# Mutating a minibinder against an Aspergillus BTB domain-containing protein

A phenylalanine stood out on a largely helical surface of the target, a BTB domain-containing protein from Aspergillus. A 67-residue minibinder gathered both aromatic and polar side chains around its ring. All structures and binding effects here were computed rather than measured, and may be mistaken.

Target sequence: MEGTPEVRVAGLEASPAPTDTQNAQPPQNTQTPEISVNATQNTDAANDHPSQSQDITLPDAAPEPEPTPAEPAPPRRKPGLQFLEFLTSPIVEIVVGQGDNTTSLTTHQSLLMESPFLAALVEKFGQSAQRRIELPDENVEAFGYFLQYQYTRDYSTSAIAGEQEQVVGEIDDSGEELLKHARVYTLAEKLGIPSLKHLAHSKIHRINSSSQGELAYARYVYTHTPADDETIRKPVAAFWAQRSYVLRHEAEEEFKKLCLDVPEFCFDVLTLILDWKEKRAHEKSETESGVKGSGRKRLRSGV

Starting binder: MRIARIIRFFDERELEEFLIAYDYLLEKGESPEEIDELFSSNNFWRLFFYLVYNYPDLRERIERMAQ

Modelled complex:
């Protein structure tokens, strides 16, 4: 019956455009040190997110990339902080948000220093006794996930320690779970923490969503990432180039509004549709002019 | 078995792309059960293009099969 998904809700209205390309970021911040480099957490629960990044505690000489099933990450450095060292660093207050929606968070100063952005703010403390940073333009929930990541090298969008609210495999009708991770992605970019950026991106791709959620995600990506961040923008544009013939009817007004509000999204999607149409026409022409059966079995279909 | 429901509506090219991505995820260590949990129709395509644009070795496989 409804051959297509259903649901959809308002799109999001995020705006700013991010800055530059960084998919070329090398995974450098993860470092590596020695063993007891961290105090003693020889086992970790969340800190175990590998990533080349960094990996946190791991990435050593060996391997990875090799598309093997489970491999270590070699980026040289994963040391993170030794557990005791960051616990002895000063406490910093971070005020996030503005207006009636400000929230004061506290954390250990050492955990901010991995971020070049935050480290520069810490250096502004100077001789002042106040260790306070104000981030009026940031999202408090995303910053909380960043802090969780700094302590554990992972994060979870489930209700904290007490609750879990979403499960991989369920449909995210509004795109709320997608956007939680997308906000971590863009925050990590701003903070200069590639390992968190990659972790957030990988978590995005485990969320099942509706057409409304995909529109909200596309709007967020195109308005909060640099135009040359192809690692996240191209997948979004390609998804819509593949799926718009169905999904735009499930949320016509939101799709139209996205295309008009964010013409770069519309242009990228159109360009991909046209490029693919041309490629398929070329393949069809070659097949019809000299088919030998086999080469065609890839596409010759009846539609 | 979400995968089985989704791929029934794929055309021949889409099925080839799916099979290549599926094998790729297996090589990276995902189990069949984990892969099945990842997939709805929307999630599959979002994941597929994430892999294509971020993993050059998968992209090369896809491009060779399209020849």
């Amino acid at each position: 019956m409804e051959g297509t998904p259903e649901v959809r809700v308002a799109g999001l209205e995020a705006s700013p455009a991010p800055t530059d390309t960084q998919n070329a970021q090398p995974p450098q911040n993860t470092q590596t040190p020695e063993i007891s480099v961290n105090a003693t957490q020889n086992t970790d629960a969340a800190n175990d997110h590998p990533s080349q990044s960094q990996d946190i505690t791991l990435p050593d000489a060996a391997p990875e990339p090799e598309p093997t099933p489970a491999e270590p990450a070699p980026p040289r450095r994963k040391p993170g902080l030794q557990f005791l060292e960051f616990l002895t660093s000063p406490i910093v207050e971070i005020v996030v948000g503005q207006g009636d929606n400000t929230t004061s968070l506290t954390t250990h100063q050492s955990l901010l220093m991995e971020s070049p952005f935050l480290a520069a703010l810490v250096e502004k403390f100077g001789q002042s006794a106040q260790r306070r940073i104000e981030l009026p333009d940031e999202n408090v929930e995303a910053f909380g996930y960043f802090l969780q990541y700094q302590y554990t090298r992972d994060y979870s969008t489930s209700a904290i320690a007490g609750e879990q609210e979403q499960v991989v495999g369920e449909i995210d009708d509004s795109g709320e779970e997608l956007l939680k991770h997308a906000r971590v992605y863009t925050l990590a970019e701003k903070l200069g923490i590639p390992s968190l950026k990659h972790l957030a991106h990988s978590k995005i791709h485990r969320i099942n969503s509706s057409s409304q959620g995909e529109l909200a995600y596309a709007r967020y990506v195109y308005t909060h990432t640099p135009a040359d961040d192809e690692t996240i923008r191209k997948p979004v544009a390609a998804f819509w180039a593949q799926r718009s013939y169905v999904l735009r009817h499930e949320a016509e007004e939101e799709f139209k509004k996205l295309c008009l509000d964010v013409p770069e999204f519309c242009f990228d999607v159109l360009t991909l549709i046209l490029d693919w149409k041309e490629k398929r026409a070329h393949e069809k022409s070659e097949t019809e002019s000299g088919v030998k059966g086999s080469g065609r079995k890839r596409l010759r279909s009846g539609v | 078995m979400r995968i089985a429901r989704i791929i029934r509506f794929f055309d021949e090219r889409e099925l080839e792309e799916f099979l290549i991505a599926y094998d790729y995820l297996l090589e990276k260590g995902e189990s069949p059960e984990e892969i099945d949990e990842l997939f709805s129709s929307n999630n599959f395509w979002r994941l597929f293009f994430y892999l294509v644009y971020n993993y050059p070795d998968l992209r090369e496989r896809i491009e060779r099969m399209a020849q």

The binder's fourth helix supplied most of the starting interface. Its Asn42, Trp45, Arg46 and Phe49 all touched that ring, target Phe239, and Arg46 also formed a salt bridge with target Glu214. Each candidate carried mutations in the binder and was compared with the incumbent, the best design up to that point.

## 1. Phe48Lys

Phe48Lys was disfavored by the calculation. Although this position lay on the binding helix, neither side chain held a steady target contact. The binder docked differently, perhaps because the ring had supported its own fold.

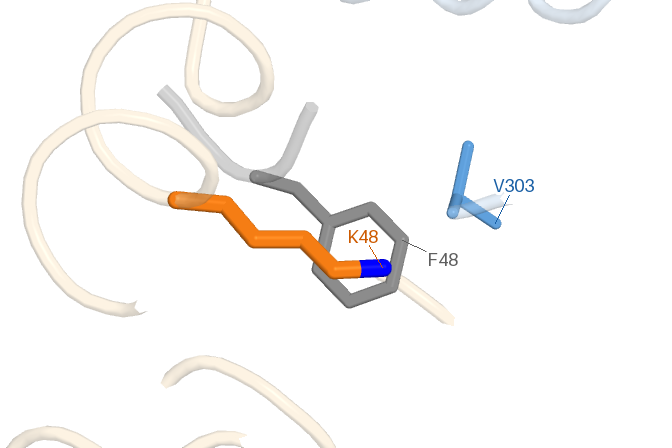
Phe48Lys with target Val303, showing the old side chain in gray, the new in orange and the target in blue. Throughout, dashed lines are the polar contacts of just the one model drawn; the text follows the consensus of the predictions, so the two can differ.

## 2. Phe39Lys+Arg46Trp

Phe39Lys+Arg46Trp was a far poorer predicted binder and could not be placed reliably. Loop residue Phe39 had made no lasting contact, whereas Arg46 had paired with target Glu214 and hydrogen-bonded to the backbone of Ile204 and Ile207. Bulky, neutral tryptophan could not reproduce that network, a plausible cause, though neither mutation was tested alone.

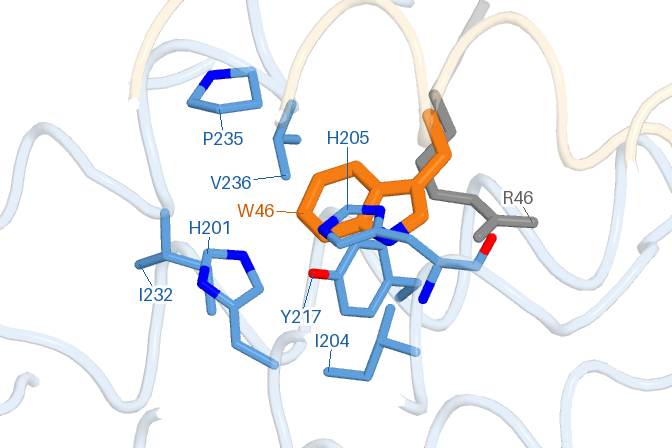
Arg46Trp laid onto the earlier pose, near target Ile204, His205 and Tyr217.

## 3. Glu12Lys+Arg13Met

The calculation strongly disfavored Glu12Lys+Arg13Met. On the second helix, Glu12 had no steady partner and Arg13 sat near target Arg280. Removing that like-charge pairing might have seemed helpful, yet no dependable docking emerged. The contacts did not explain why.

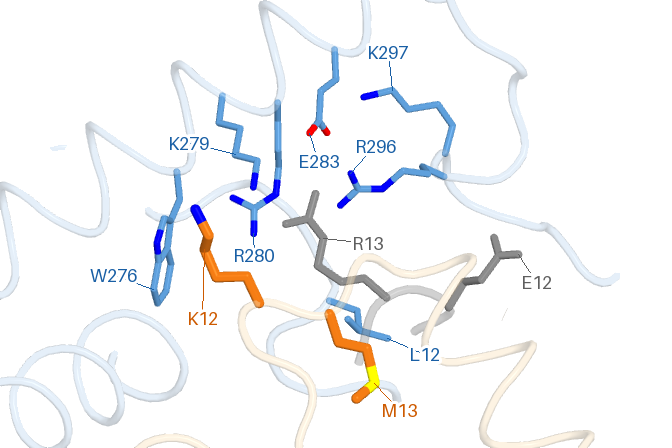
Glu12Lys+Arg13Met near target Trp276, Lys279, Arg280 and Glu283.

## 4. Gly29Phe+Tyr53Trp

Gly29Phe+Tyr53Trp was predicted to be highly deleterious, leaving the binder's placement uncertain. Both positions lay in loops: Gly29 had no regular contact, while Tyr53 had rested against target Lys234, Pro235 and Ala238. Either lost glycine flexibility or an oversized ring at position 53 could have been responsible.

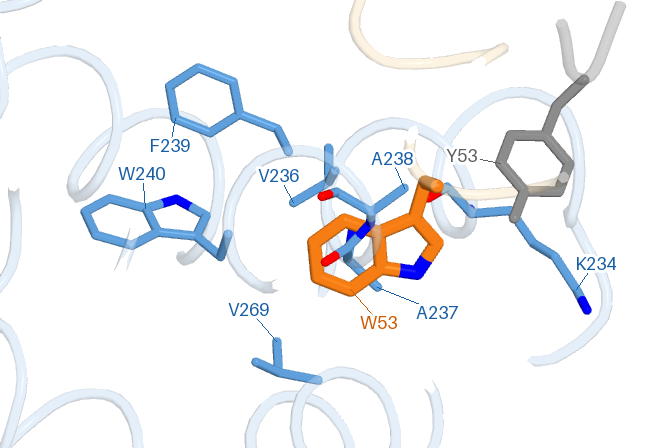
Tyr53Trp superimposed on the earlier pose, with target Lys234, Ala238 and Phe239.

## 5. Phe49Leu

With Phe49Leu, the design was expected to be a much weaker binder. Phe49 had nestled among target Pro235, Ala238, Phe239, Gln242 and Trp276, and the leucine variant found no convincing pose. Hydrophobicity alone was apparently insufficient where a broad, flat ring had fitted.

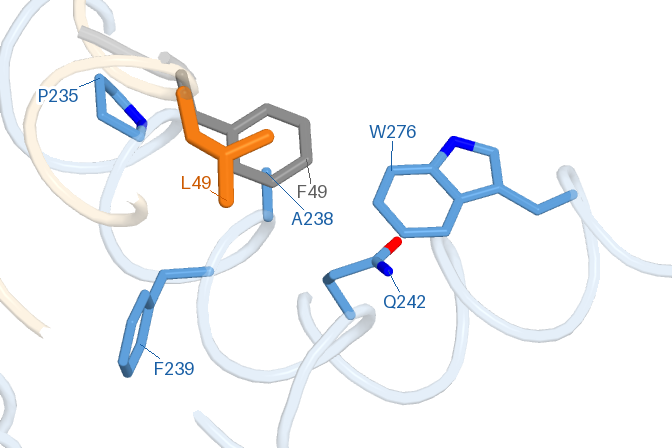
Phe49Leu laid onto the earlier pose, among target Pro235, Ala238, Phe239, Gln242 and Trp276.

## 6. Trp45Phe

Trp45Phe was heavily disfavored by the calculation. The indole had spanned target Phe239, Gln242 and Arg243, and with the smaller ring the complex could not be modelled confidently. The extra surface of tryptophan probably helped seat the helix.

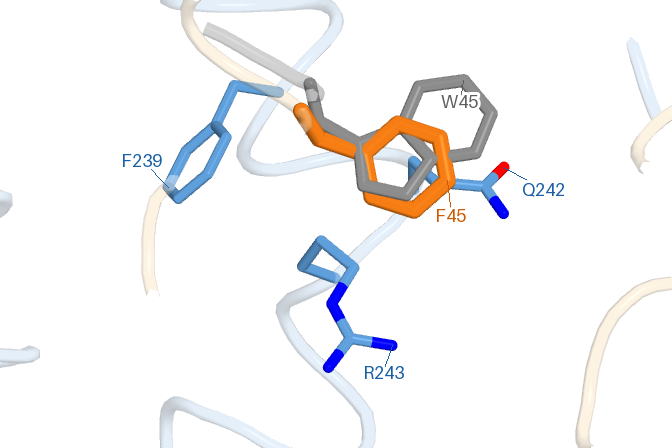
Trp45Phe beside target Phe239, Gln242 and Arg243.

## 7. Lys28Gln

Lys28Gln gave a poorer predicted binder. The lysine, on the second helix, had no stable partner, while glutamine leaned against target Val7 in a different pose. Gaining that loop contact evidently did not offset the other effects of the mutation.

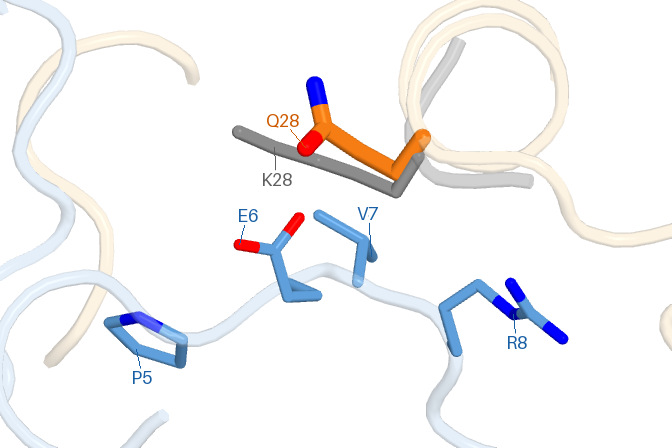
Lys28Gln near target Val7 and Arg8, with the old binder laid onto the new pose.

## 8. Leu58Phe

Leu58Phe was favored by the calculation and became the incumbent. Neither residue at this fifth-helix position consistently touched the target, so direct contacts offered no explanation. The pose changed, possibly because the larger side chain altered packing within the binder.

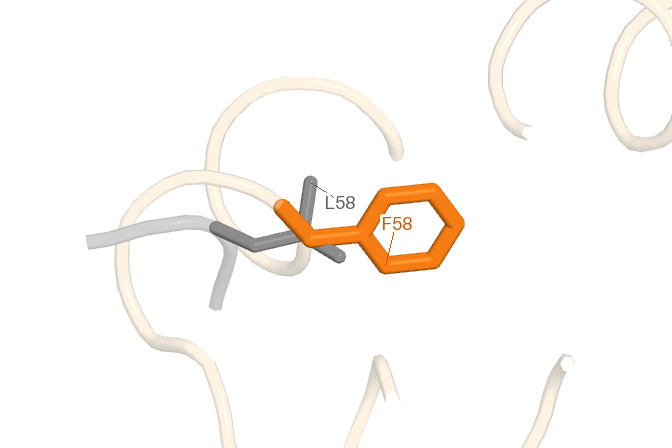
Leu58Phe, with no target residue near enough to be drawn.

## 9. Asn43Gln+Phe49Tyr

Asn43Gln+Phe49Tyr was predicted to be beneficial, and both mutations were carried forward alongside Leu58Phe. On the binding helix, Asn43 had hydrogen-bonded to the backbone of target His205. In the new pose, the longer glutamine bonded to the backbone of Arg206 instead and lay against Ile207 and Asn208.

Tyr49 kept the ring contacts of phenylalanine and added a hydrogen bond to target Gln242. Each mutation thus preserved the original chemistry while extending its reach, but their contributions could not be separated.

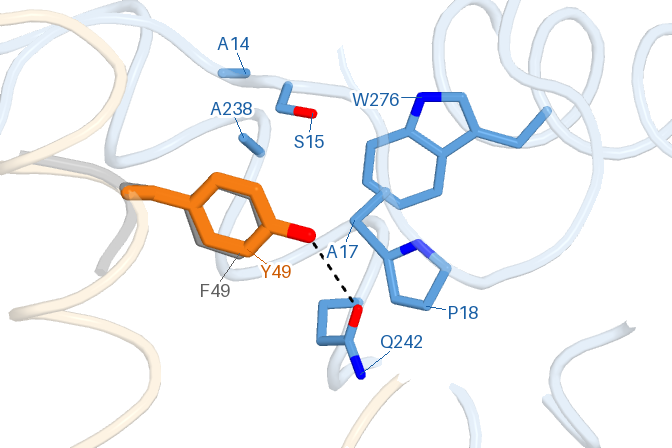
Phe49Tyr near target Ala238, Gln242 and Trp276, with the old binder laid onto the new pose.

## 10. Ser41Lys

Ser41Lys was predicted to be neutral, so the incumbent stayed. Ser41, at the start of the binding helix, only grazed target Arg243, whereas lysine packed against it in an altered pose. Repulsion between the positive charges may have cancelled any gain.

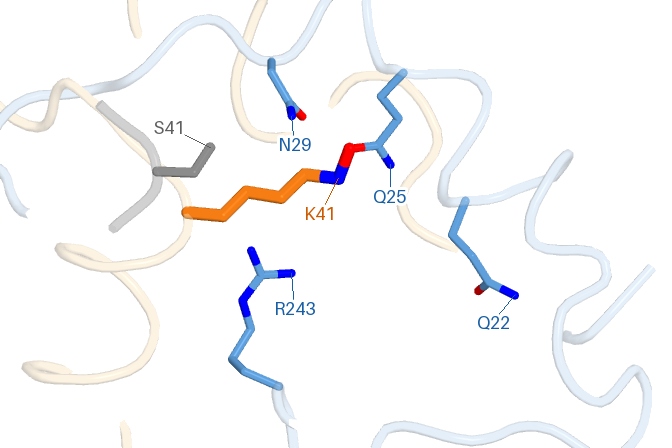
Ser41Lys with target Gln22, Gln25, Asn29 and Arg243.

## 11. Ser41Lys+Asn42Ser

Ser41Lys+Asn42Ser was expected to be a weaker binder. The pose changed, and Lys41 now met target Asn208. Asn42 had hydrogen-bonded to target Arg243 and the Ser209 backbone while touching Glu214 and Phe239, and the shorter serine retained none of this. Since Ser41Lys alone was neutral, losing the asparagine was the likelier cause.

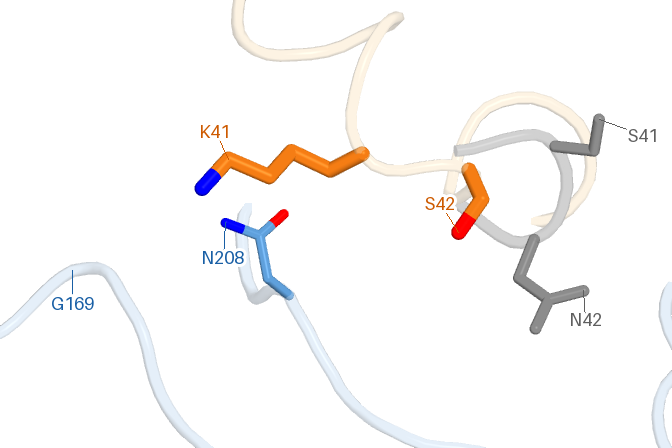
Ser41Lys+Asn42Ser near target Gly169 and Asn208, with the old binder laid onto the new pose.

## 12. Ser40Ile+Gln67Ser

Ser40Ile+Gln67Ser produced a much poorer predicted binder. Ser40, in the loop before the binding helix, had hydrogen-bonded to target Asn208. Isoleucine, lacking a hydroxyl, merely pressed against that residue in a different pose. The binder's terminal position 67 had no persistent contact before or after.

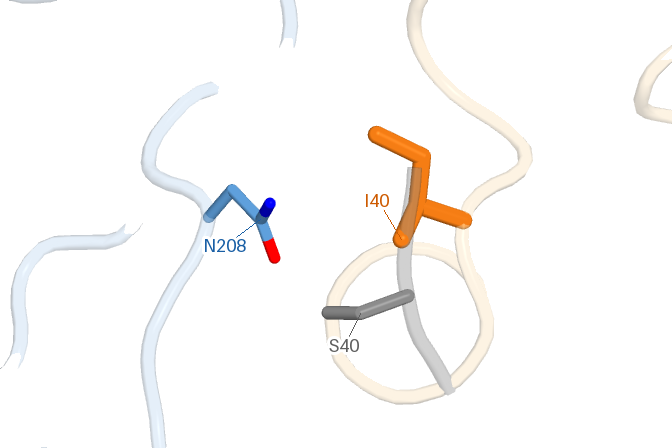
Ser40Ile beside target Asn208.

## 13. Ala21Val+Ser40Ile

Ala21Val+Ser40Ile was also strongly disfavored by the calculation. Position 21, on the second helix, stayed out of steady contact, while the binder moved and again lost its hydrogen bond to target Asn208. The repetition implicated Ser40Ile, although it was never tested alone.

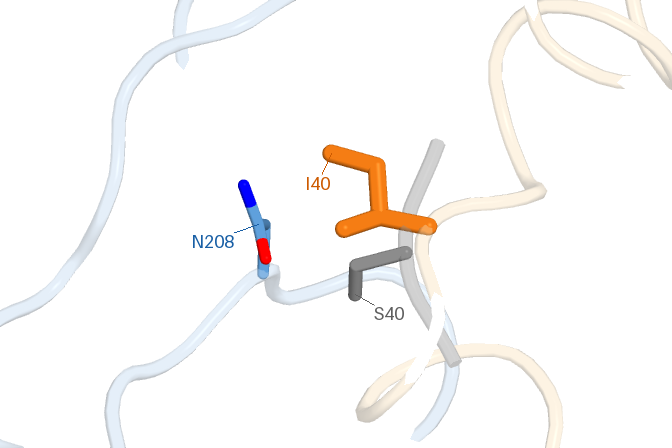
Ser40Ile in this candidate, with target Asn208.

## 14. Trp45Phe

Trp45Phe, now made in the updated incumbent, was predicted to be deleterious. This time phenylalanine still reached target Phe239, Gln242 and Arg243, though in a changed pose. The smaller ring presumably covered the same neighbors less fully.

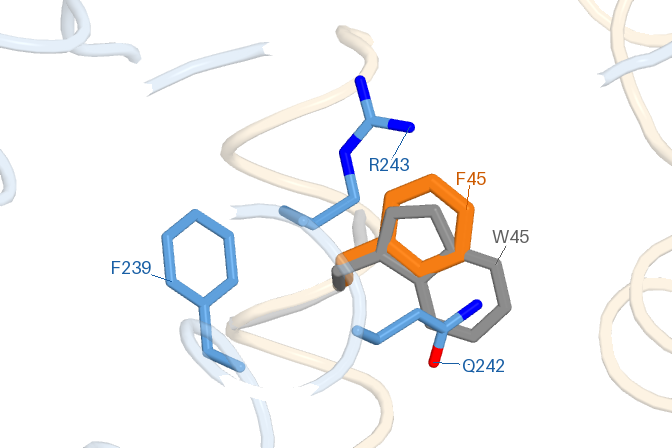
Trp45Phe with target Phe239, Gln242 and Arg243, the old binder laid onto the new pose.

## 15. Trp45Phe+Phe48Lys

Combining Trp45Phe+Phe48Lys yielded a poorer predicted binder. Phe45 kept the partners of tryptophan, and Lys48 gained a hydrogen bond to target Gln242. As the pose shifted, binder Arg46 gained packing against target Glu214 and Tyr217, and binder Arg13 moved away from target Arg280, but binder Asn42 lost its bond to target Arg243. That loss and the smaller ring may have outweighed the gains.

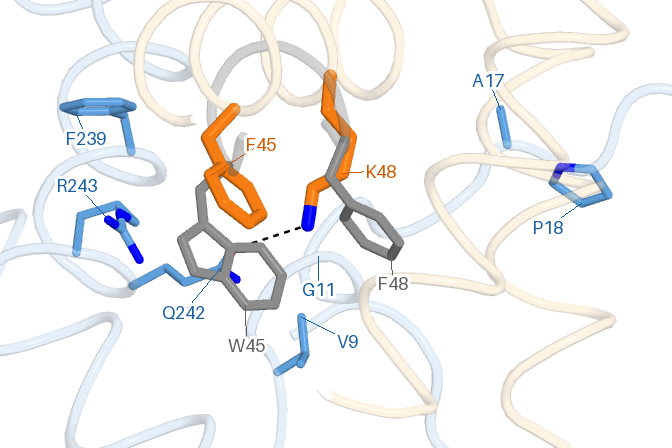
Trp45Phe+Phe48Lys near target Phe239, Gln242 and Arg243.

## 16. Gly29Tyr

Gly29Tyr was expected to be a far weaker binder. The docking changed although neither residue steadily engaged the target. Glycine may have allowed a loop conformation that larger residues resist, which would also fit the earlier candidate containing Gly29Phe.

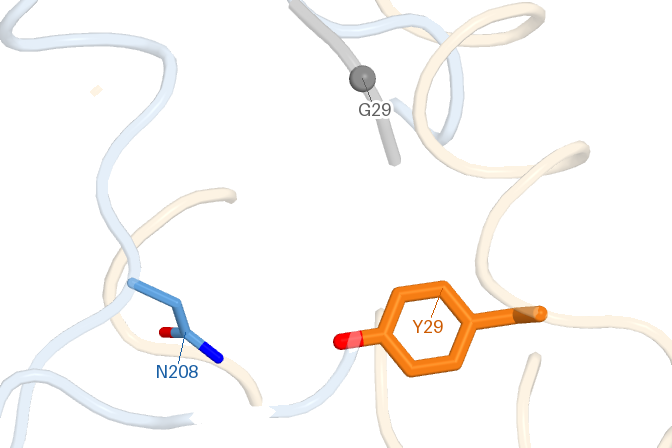
Gly29Tyr with target Asn208, the old binder laid onto the new pose.

## The resulting design

The best design was candidate 9, carrying Asn43Gln+Phe49Tyr+Leu58Phe. It was a far better predicted binder than the start, with a confidently modelled interface.

Final binder: MRIARIIRFFDERELEEFLIAYDYLLEKGESPEEIDELFSSNQFWRLFYYLVYNYPDFRERIERMAQ

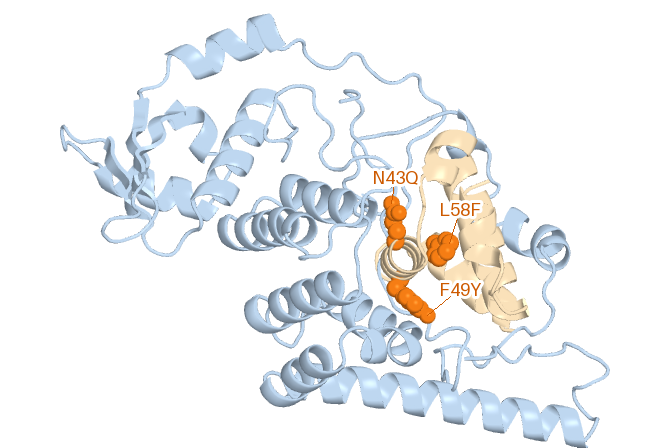
The final complex, with the target pale blue, the binder pale orange and the side chains of Asn43Gln+Phe49Tyr+Leu58Phe as orange spheres.

## What this target wanted from a binder

The predictions favored broad aromatic side chains against target Phe239 and Gln242: tryptophan at binder position 45 and a ring at 49, where tyrosine added a hydrogen bond. Nearby, binder Leu47 and Tyr50, both untested, covered target His205, and binder Tyr53 lay on target Lys234 and Pro235.

Along target residues 204 to 209, the calculation favored hydrogen-bonding side chains: binder Ser40, Asn42, Gln43 (introduced together with Tyr49) and Arg46, whose charge also matched target Glu214. Away from the interface, it preferred phenylalanine at binder position 58 and glycine at 29.

The changes to avoid, by these predictions, were shrinking the side chains at 45 and 49, placing lysine at 48 or glutamine at 28, and putting an aromatic residue at 29. Paired mutations also argued against giving up the polar contacts at 40, 42 and 46.